A surface that mixes oily side chains, charges and exposed backbone poses a chemical problem: a binder must cover the oily parts without stranding polar groups away from water. Here that surface belongs to a lipoate-protein ligase from Thermoprotei, and the binder is a nanobody. Nothing has been assayed, so every structure and every effect on binding is a model's prediction.

Target, possibly one domain of the enzyme: MVEVEVTCRETFRSSKGKTVTVTAVIREGRVVEARLTGDFFVSDDSLFERLEATLSGRDCEGLKSLRLPRVLIGADEGEVVRALLRCLNC

Starting nanobody: QVQLVESGGGLVQAGGSLRLSCAASGRPLSGLNMGWFRQAPGKERDIVAAIFGGDGDIYYADSVKGRFTISRDNAKNTVYLQMNSLKPEDTAVYYCNARSAYYDRRSKGRSWGQGTQVTVSS

Backbone model:
Amino acid sequence: MVEVEVTCRETFRSSKGKTVTVTAVIREGRVVEARLTGDFFVSDDSLFERLEATLSGRDCEGLKSLRLPRVLIGADEGEVVRALLRCLNC
Amino acid sequence: QVQLVESGGGLVQAGGSLRLSCAASGRPLSGLNMGWFRQAPGKERDIVAAIFGGDGDIYYADSVKGRFTISRDNAKNTVYLQMNSLKPEDTAVYYCNARSAYYDRRSKGRSWGQGTQVTVSS
């Protein structure tokens, strides 16, 4: 059976008024890859790379239990997680 | 295409001040997100201060709040970083960054300057 990958794009206005887009590849109820783009800065490039890597492979429960380091300026990591939960329909 | 040249770095005693400039050419800075970043030896490049192009909102890293001030002069197409009460831990190469309103780690669309060395001696 061929596995189906779906690309989800969630664009939201952060609590600080910035536009952020989360682009996720979803496969079998899991985030295969997540990429953040938008009107924000990152405080530490290596922490940001780890943030994106940490999102990979997670299902709904994995995302709900996740604690992320603060690295985004202009957006909140919790807002990103909530966008991914929308992509997974949970 | 925007070209950035940082200047104003140098050697300074702890407690001293420096003013960094980021002069842009090729296109106006108005409307662009502008940031100052620094990289100390053996460390990653970290954000110091930023000014958002859309609403002019300003961010400072906790380590520099109250000591550093970012400003923009659109007429001179230049962004500044006023650094007061300098500490040895502020020693780094300082980089200016300009971009349209979007961060994308995989994109090479960010423009960086060449960097200017700031050395703070105790």

Numbering is sequential along each chain, not by an antibody scheme. Substitutions are always in the binder, and each mutant is built on and compared with the reference, the best design so far.

## Mutant 1

Does L29->I + R106->D weaken or strengthen association with the target?

Prediction: Weakens it.

The model finds no reliable pose. Binder L29 has no steady contact, while R106 pairs with target E33 and lies against the like-charged R35. Aspartate reverses both charge relationships, but either substitution could be responsible.

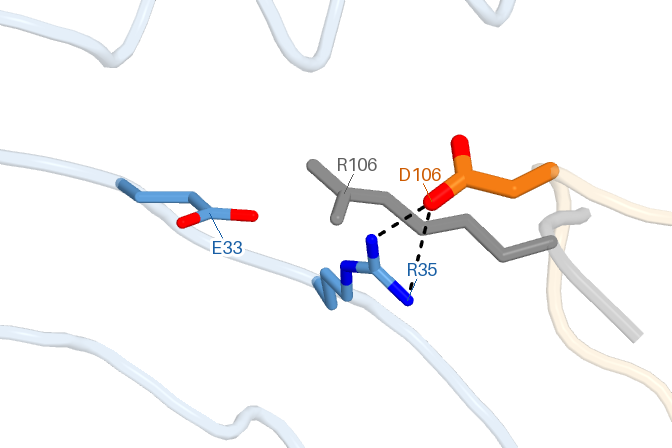
R106->D near target E33 and R35, with the old side chain gray, the new one orange and target residues blue. Each close-up shows one of several predicted models, with close polar atoms joined by dashes; the text counts only contacts that most of the models share.

## Mutant 2

Would Y59->K + Y102->R hurt how this binder sticks?

Prediction: Yes, it should hurt.

In the reference, binder Y59 rests on target I73 and Y102 on target G38. Replacing both rings with flexible cations may sacrifice that packing, though no dependable pose emerges to show it.

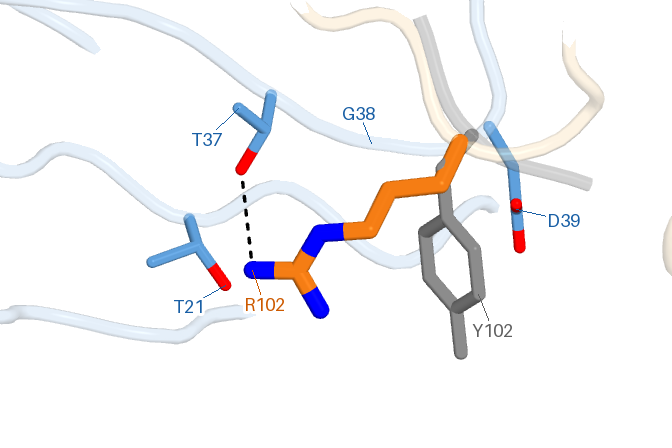
Y102->R near target T21, T37, G38 and D39.

## Mutant 3

Is D55->T + A101->S a stronger binder than the reference, or a weaker one?

Prediction: A weaker one.

The pose becomes uncertain. Threonine cannot keep binder D55's salt bridge to target K18, a plausible cost. Binder A101 bonds to target D39 backbone to backbone, which serine could in principle preserve.

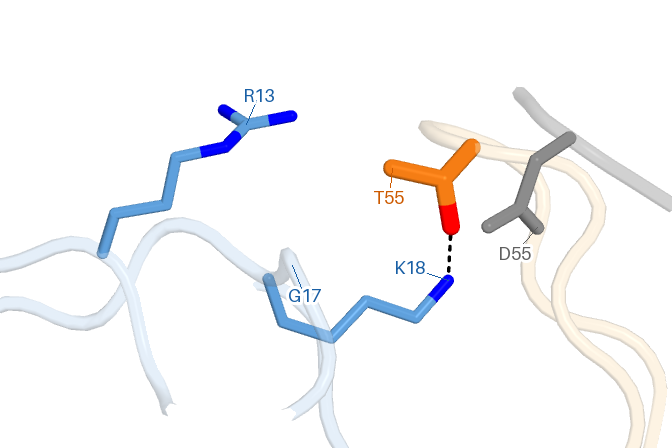
D55->T near target R13, G17 and K18.

## Mutant 4

Which direction does binding move with I51->P?

Prediction: Downward.

Binder I51 only grazes target F41, yet the mutant has no convincing pose. Proline restricts the backbone and removes its NH, so it may distort the start of CDR2.

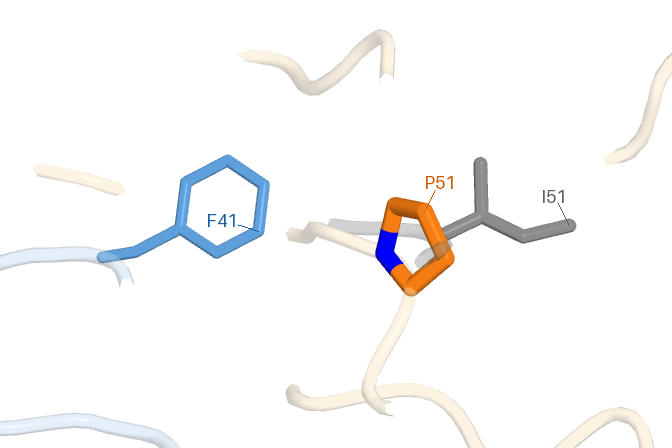
I51->P near target F41, with the mutant overlaid on the reference pose.

## Mutant 5

Does N33->A + D55->E bring about stronger binding?

Prediction: No, binding weakens.

Binder N33 hydrogen-bonds to target D39 and touches F41; alanine cannot form that bond. Glutamate keeps the charge that D55 offers target K18 but lengthens its reach. Without a trustworthy pose, the cause stays open.

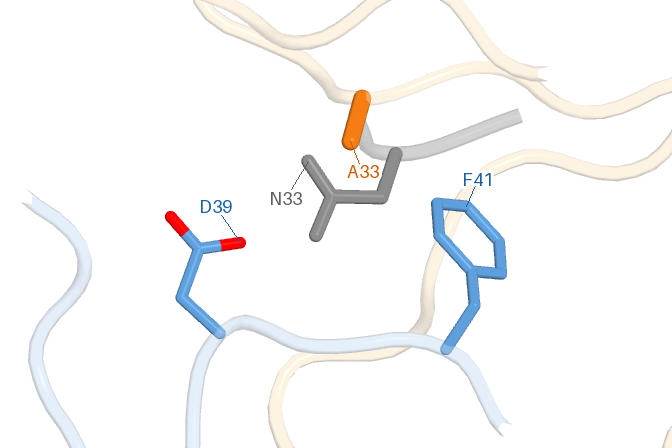
N33->A near target D39 and F41.

## Mutant 6

Does Y59->V + Y102->S weaken or strengthen the association?

Prediction: Weakens it.

Binder V59 no longer holds target I73, and S102 gives up target G38 to merely brush T37. Binder F37 gains target S43, but I47 loses target F41 and R106 loses target R35. The smaller side chains probably cover too little surface.

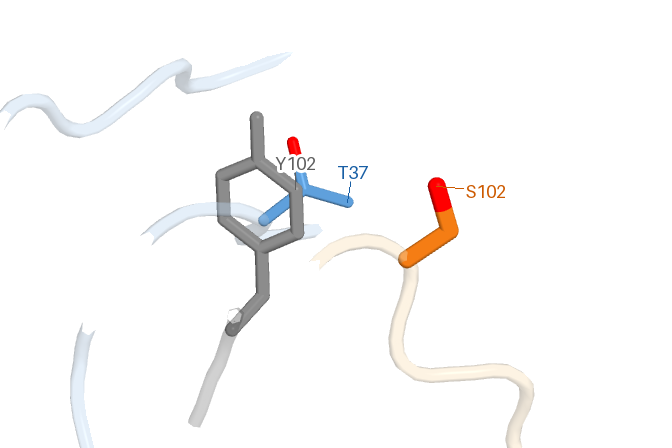
Y102->S near target T37, with the reference overlaid on the mutant's pose.

## Mutant 7

Would I58->A + R106->D hurt binding?

Prediction: No, likely no real effect.

Binder position 58 has no steady contact either way. D106 abandons target E33 and R35, while binder R99 gains target F41. Losing an attraction and a repulsion together may balance out, which casts suspicion on L29->I in mutant 1.

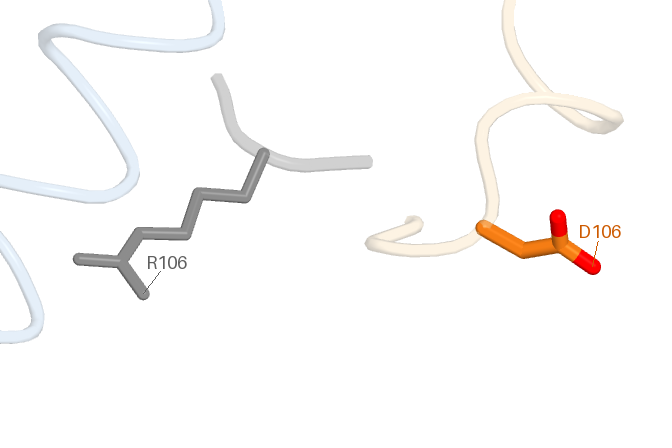
R106->D, with the reference overlaid on the mutant's pose and no target residue close enough to draw.

## Mutant 8

Which better describes N33->S: a stronger binder or a weaker one?

Prediction: A stronger binder.

Serine drops the hydrogen bond to target D39 but still packs against F41. Binder R99 now bonds to the backbone of target F40, and R106 pairs with target E52. A smaller side chain may let CDR3 settle better. This mutant becomes the reference.

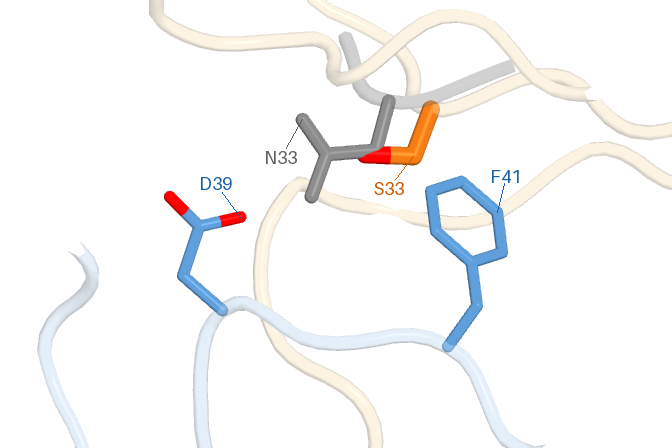
N33->S near target D39 and F41.

## Mutant 9

Which direction does binding move with R99->Q + Y102->R?

Prediction: Upward.

Binder Q99 keeps arginine's contacts with target F40 and F41 and adds a bond to the V42 backbone; an amide suits exposed backbone because it both donates and accepts hydrogen bonds. Where Y102 packs on target T19, G38 and D39, R102 stays on G38, hydrogen-bonds to T21 and T37 and forms a salt bridge with D39. Binder R110 also reaches target V42 and D45.

Both substitutions carry forward, with the credit unresolved. The contrast with mutant 2 suggests that Y59->K, or the surrounding sequence, matters there.

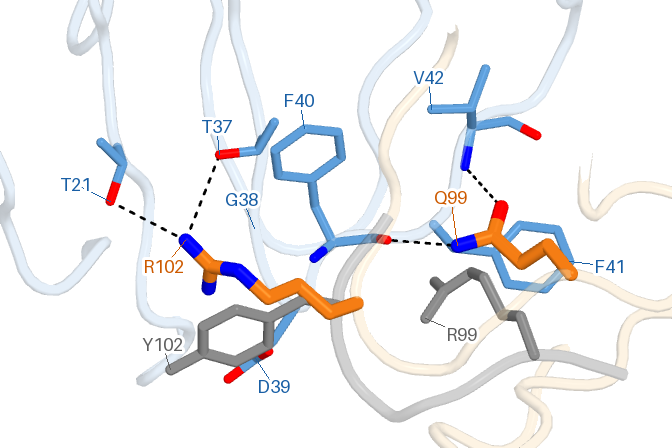
R99->Q + Y102->R near target T21, T37, G38 and D39 through V42.

## Mutant 10

Does Y103->F + D104->Q bring about stronger binding?

Prediction: No, binding weakens sharply.

Binder F103 keeps the backbone bond to target G38 and the packing on F40, V42 and F48, but lacks the hydroxyl that bonds to D45. Binder Q104 loosens on target T37, and R106 leaves target E33 and R35. The hydroxyl is a plausible cause, though it is not tested alone.

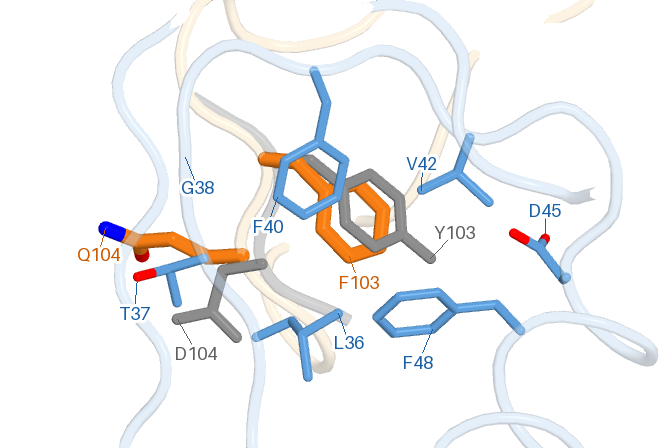
Y103->F + D104->Q near target T37, G38, F40, V42, D45 and F48.

## Mutant 11

Does F52->Y + R105->K weaken or strengthen the association?

Prediction: Weakens it.

Binder Y52 bonds to the backbone of target I73 but loses packing on F41, I73 and G74. Binder K105 retains the salt bridges to target E49 and E52, while R102 loses its bridge to target D39. The new hydroxyl may pull the ring off its hydrophobic seat.

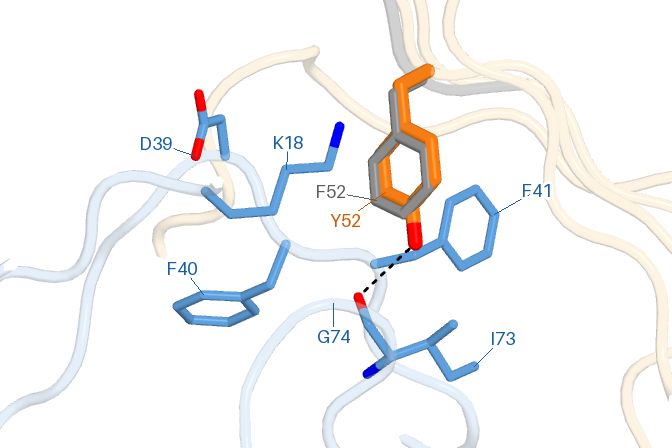
F52->Y near target K18, F40, F41, I73 and G74.

## Mutant 12

Would S33->G + R102->K hurt binding?

Prediction: Yes, it should hurt.

Glycine scarcely reaches target F41. Lysine keeps the charge but, lacking arginine's broad guanidinium group, retains only target G38. Binder Q99 and R110 also release target V42, and D55 nears the like-charged target D39. Either substitution could contribute.

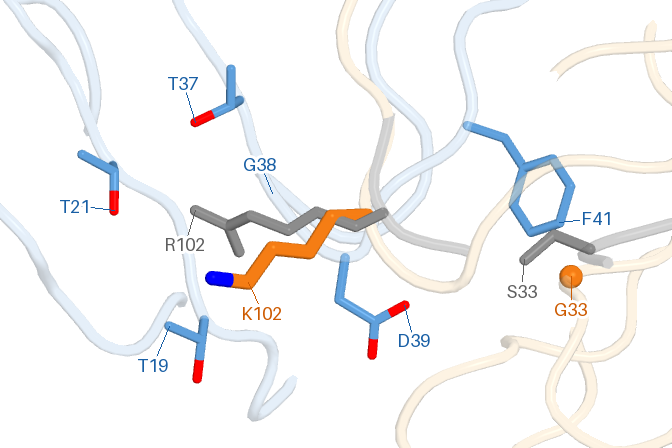
S33->G + R102->K near target T21, T37, G38, D39 and F41.

## Mutant 13

Is Y59->S + R102->K a stronger binder or a weaker one?

Prediction: A weaker one.

Binder K102 again loses target T21, T37 and D39. S59 only skims target I73, and binder I47 slips off target F41. Every replacement of Y59 fares worse, hinting that its ring matters, although position 102 always changes too.

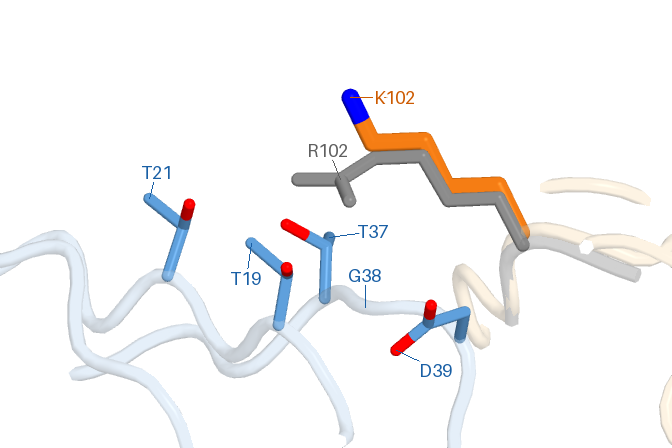
R102->K near target T19, T21, T37, G38 and D39.

## Mutant 14

Which direction does binding move with F52->Y + R102->S?

Prediction: Downward.

This time binder Y52 keeps most of its packing and bonds to the backbone of target I73 and G74, so a displaced ring cannot explain both tyrosine mutants. The likelier cost is binder S102, which loses the bonds to target T21 and T37 and hardly reaches G38 or D39.

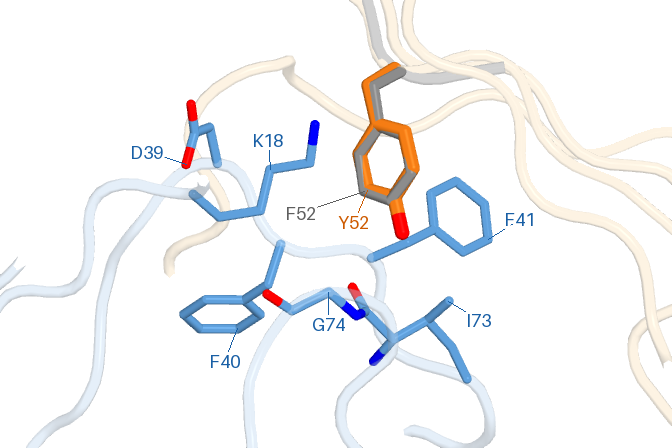
F52->Y near target K18, F40, F41, I73 and G74.

## Mutant 15

Does G35->F bring about stronger binding?

Prediction: No, binding weakens greatly.

Binder G35 lies just within reach of target F41, and the mutant has no credible pose. Glycine probably leaves room for the target's ring, which a bulky side chain would fill.

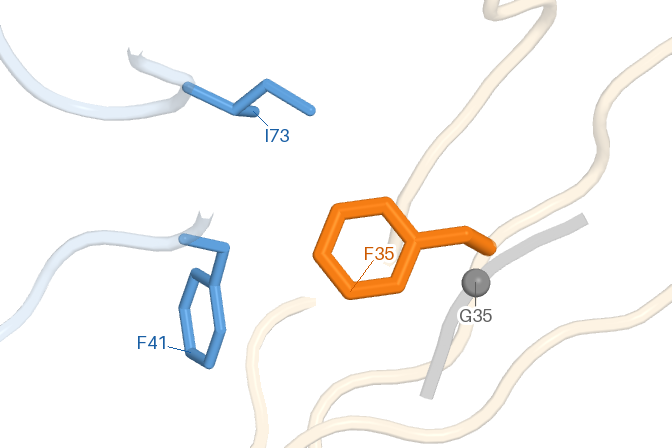
G35->F near target F41 and I73.

## Mutant 16

Does L32->Y weaken or strengthen the association?

Prediction: Does neither.

Neither side chain holds the target steadily. Binder R102 loses its salt bridge to target D39, suggesting that this pairing is dispensable. The reference stays.

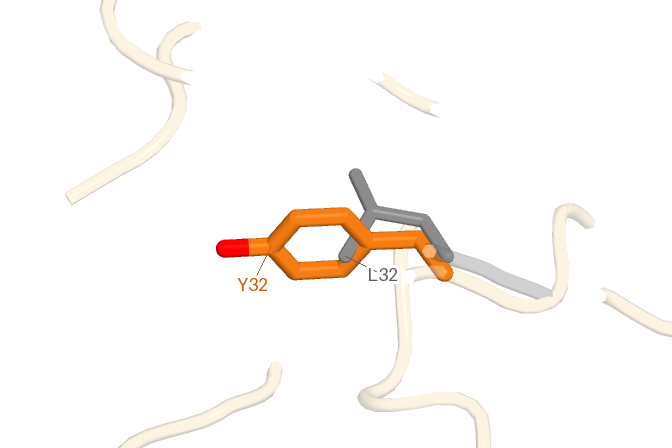
L32->Y, with no target residue close enough to draw.

## Mutant 17

Would I58->A + R102->H hurt binding?

Prediction: No, it should help, actually.

Binder position 58 again makes no steady contact. H102 packs on target T37 and G38 but gives up arginine's hydrogen bonds and salt bridge, so the contacts do not explain the gain. A compact ring may cover this patch with less loss of flexibility, but A58 could contribute indirectly. Both substitutions are kept.

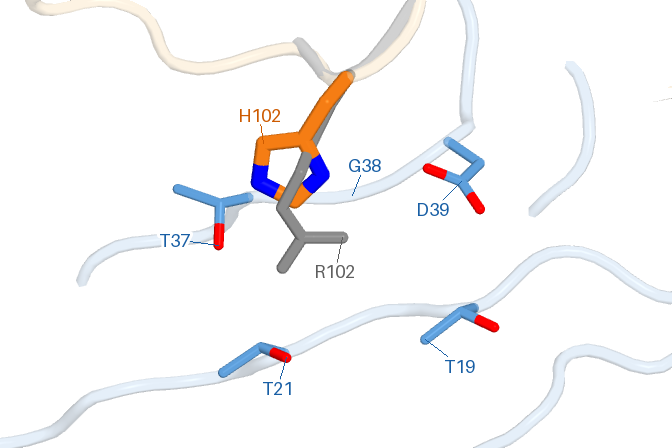
R102->H near target T19, T21, T37, G38 and D39.

## What the target wants

The best design carries N33->S + I58->A + R99->Q + Y102->H. It has a confidently modelled interface and is predicted to bind far better than the start.

Final nanobody: QVQLVESGGGLVQAGGSLRLSCAASGRPLSGLSMGWFRQAPGKERDIVAAIFGGDGDAYYADSVKGRFTISRDNAKNTVYLQMNSLKPEDTAVYYCNAQSAHYDRRSKGRSWGQGTQVTVSS

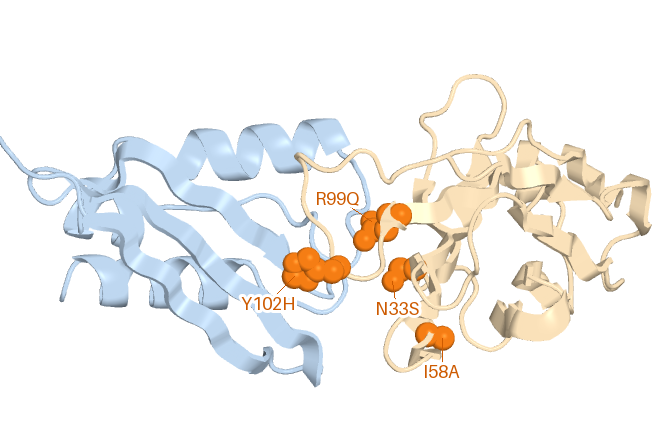
The final complex, with the target pale blue, the binder pale orange and side chains that differ from the start as orange spheres.

The predictions favor a snug seat for target F41, lined by binder F37, I47, A50 and F52, with a small serine at 33 and glycine leaving room at 35. They favor keeping Y59 against target I73 and Q99 against the backbone of target F40 and V42.

Binder Y103 suits its site by combining a ring for target F40, V42 and F48 with a hydroxyl for D45. At 102, mutants with histidine or arginine do best, and both cover target T37 and G38. Around the rim, the best design matches charges: binder D55 and D57 to target K18, R105 to target E52, and R110 to target D45. Binder positions 32, 58 and 106 appear more tolerant.

The predictions argue most directly against bulk at binder position 35 and proline at 51. Paired substitutions also caution against changing Y103 and D104 together, shrinking Y59, or placing lysine or serine at 102. Extra hydrogen bonds, like those of binder Y52, do not guarantee a better prediction.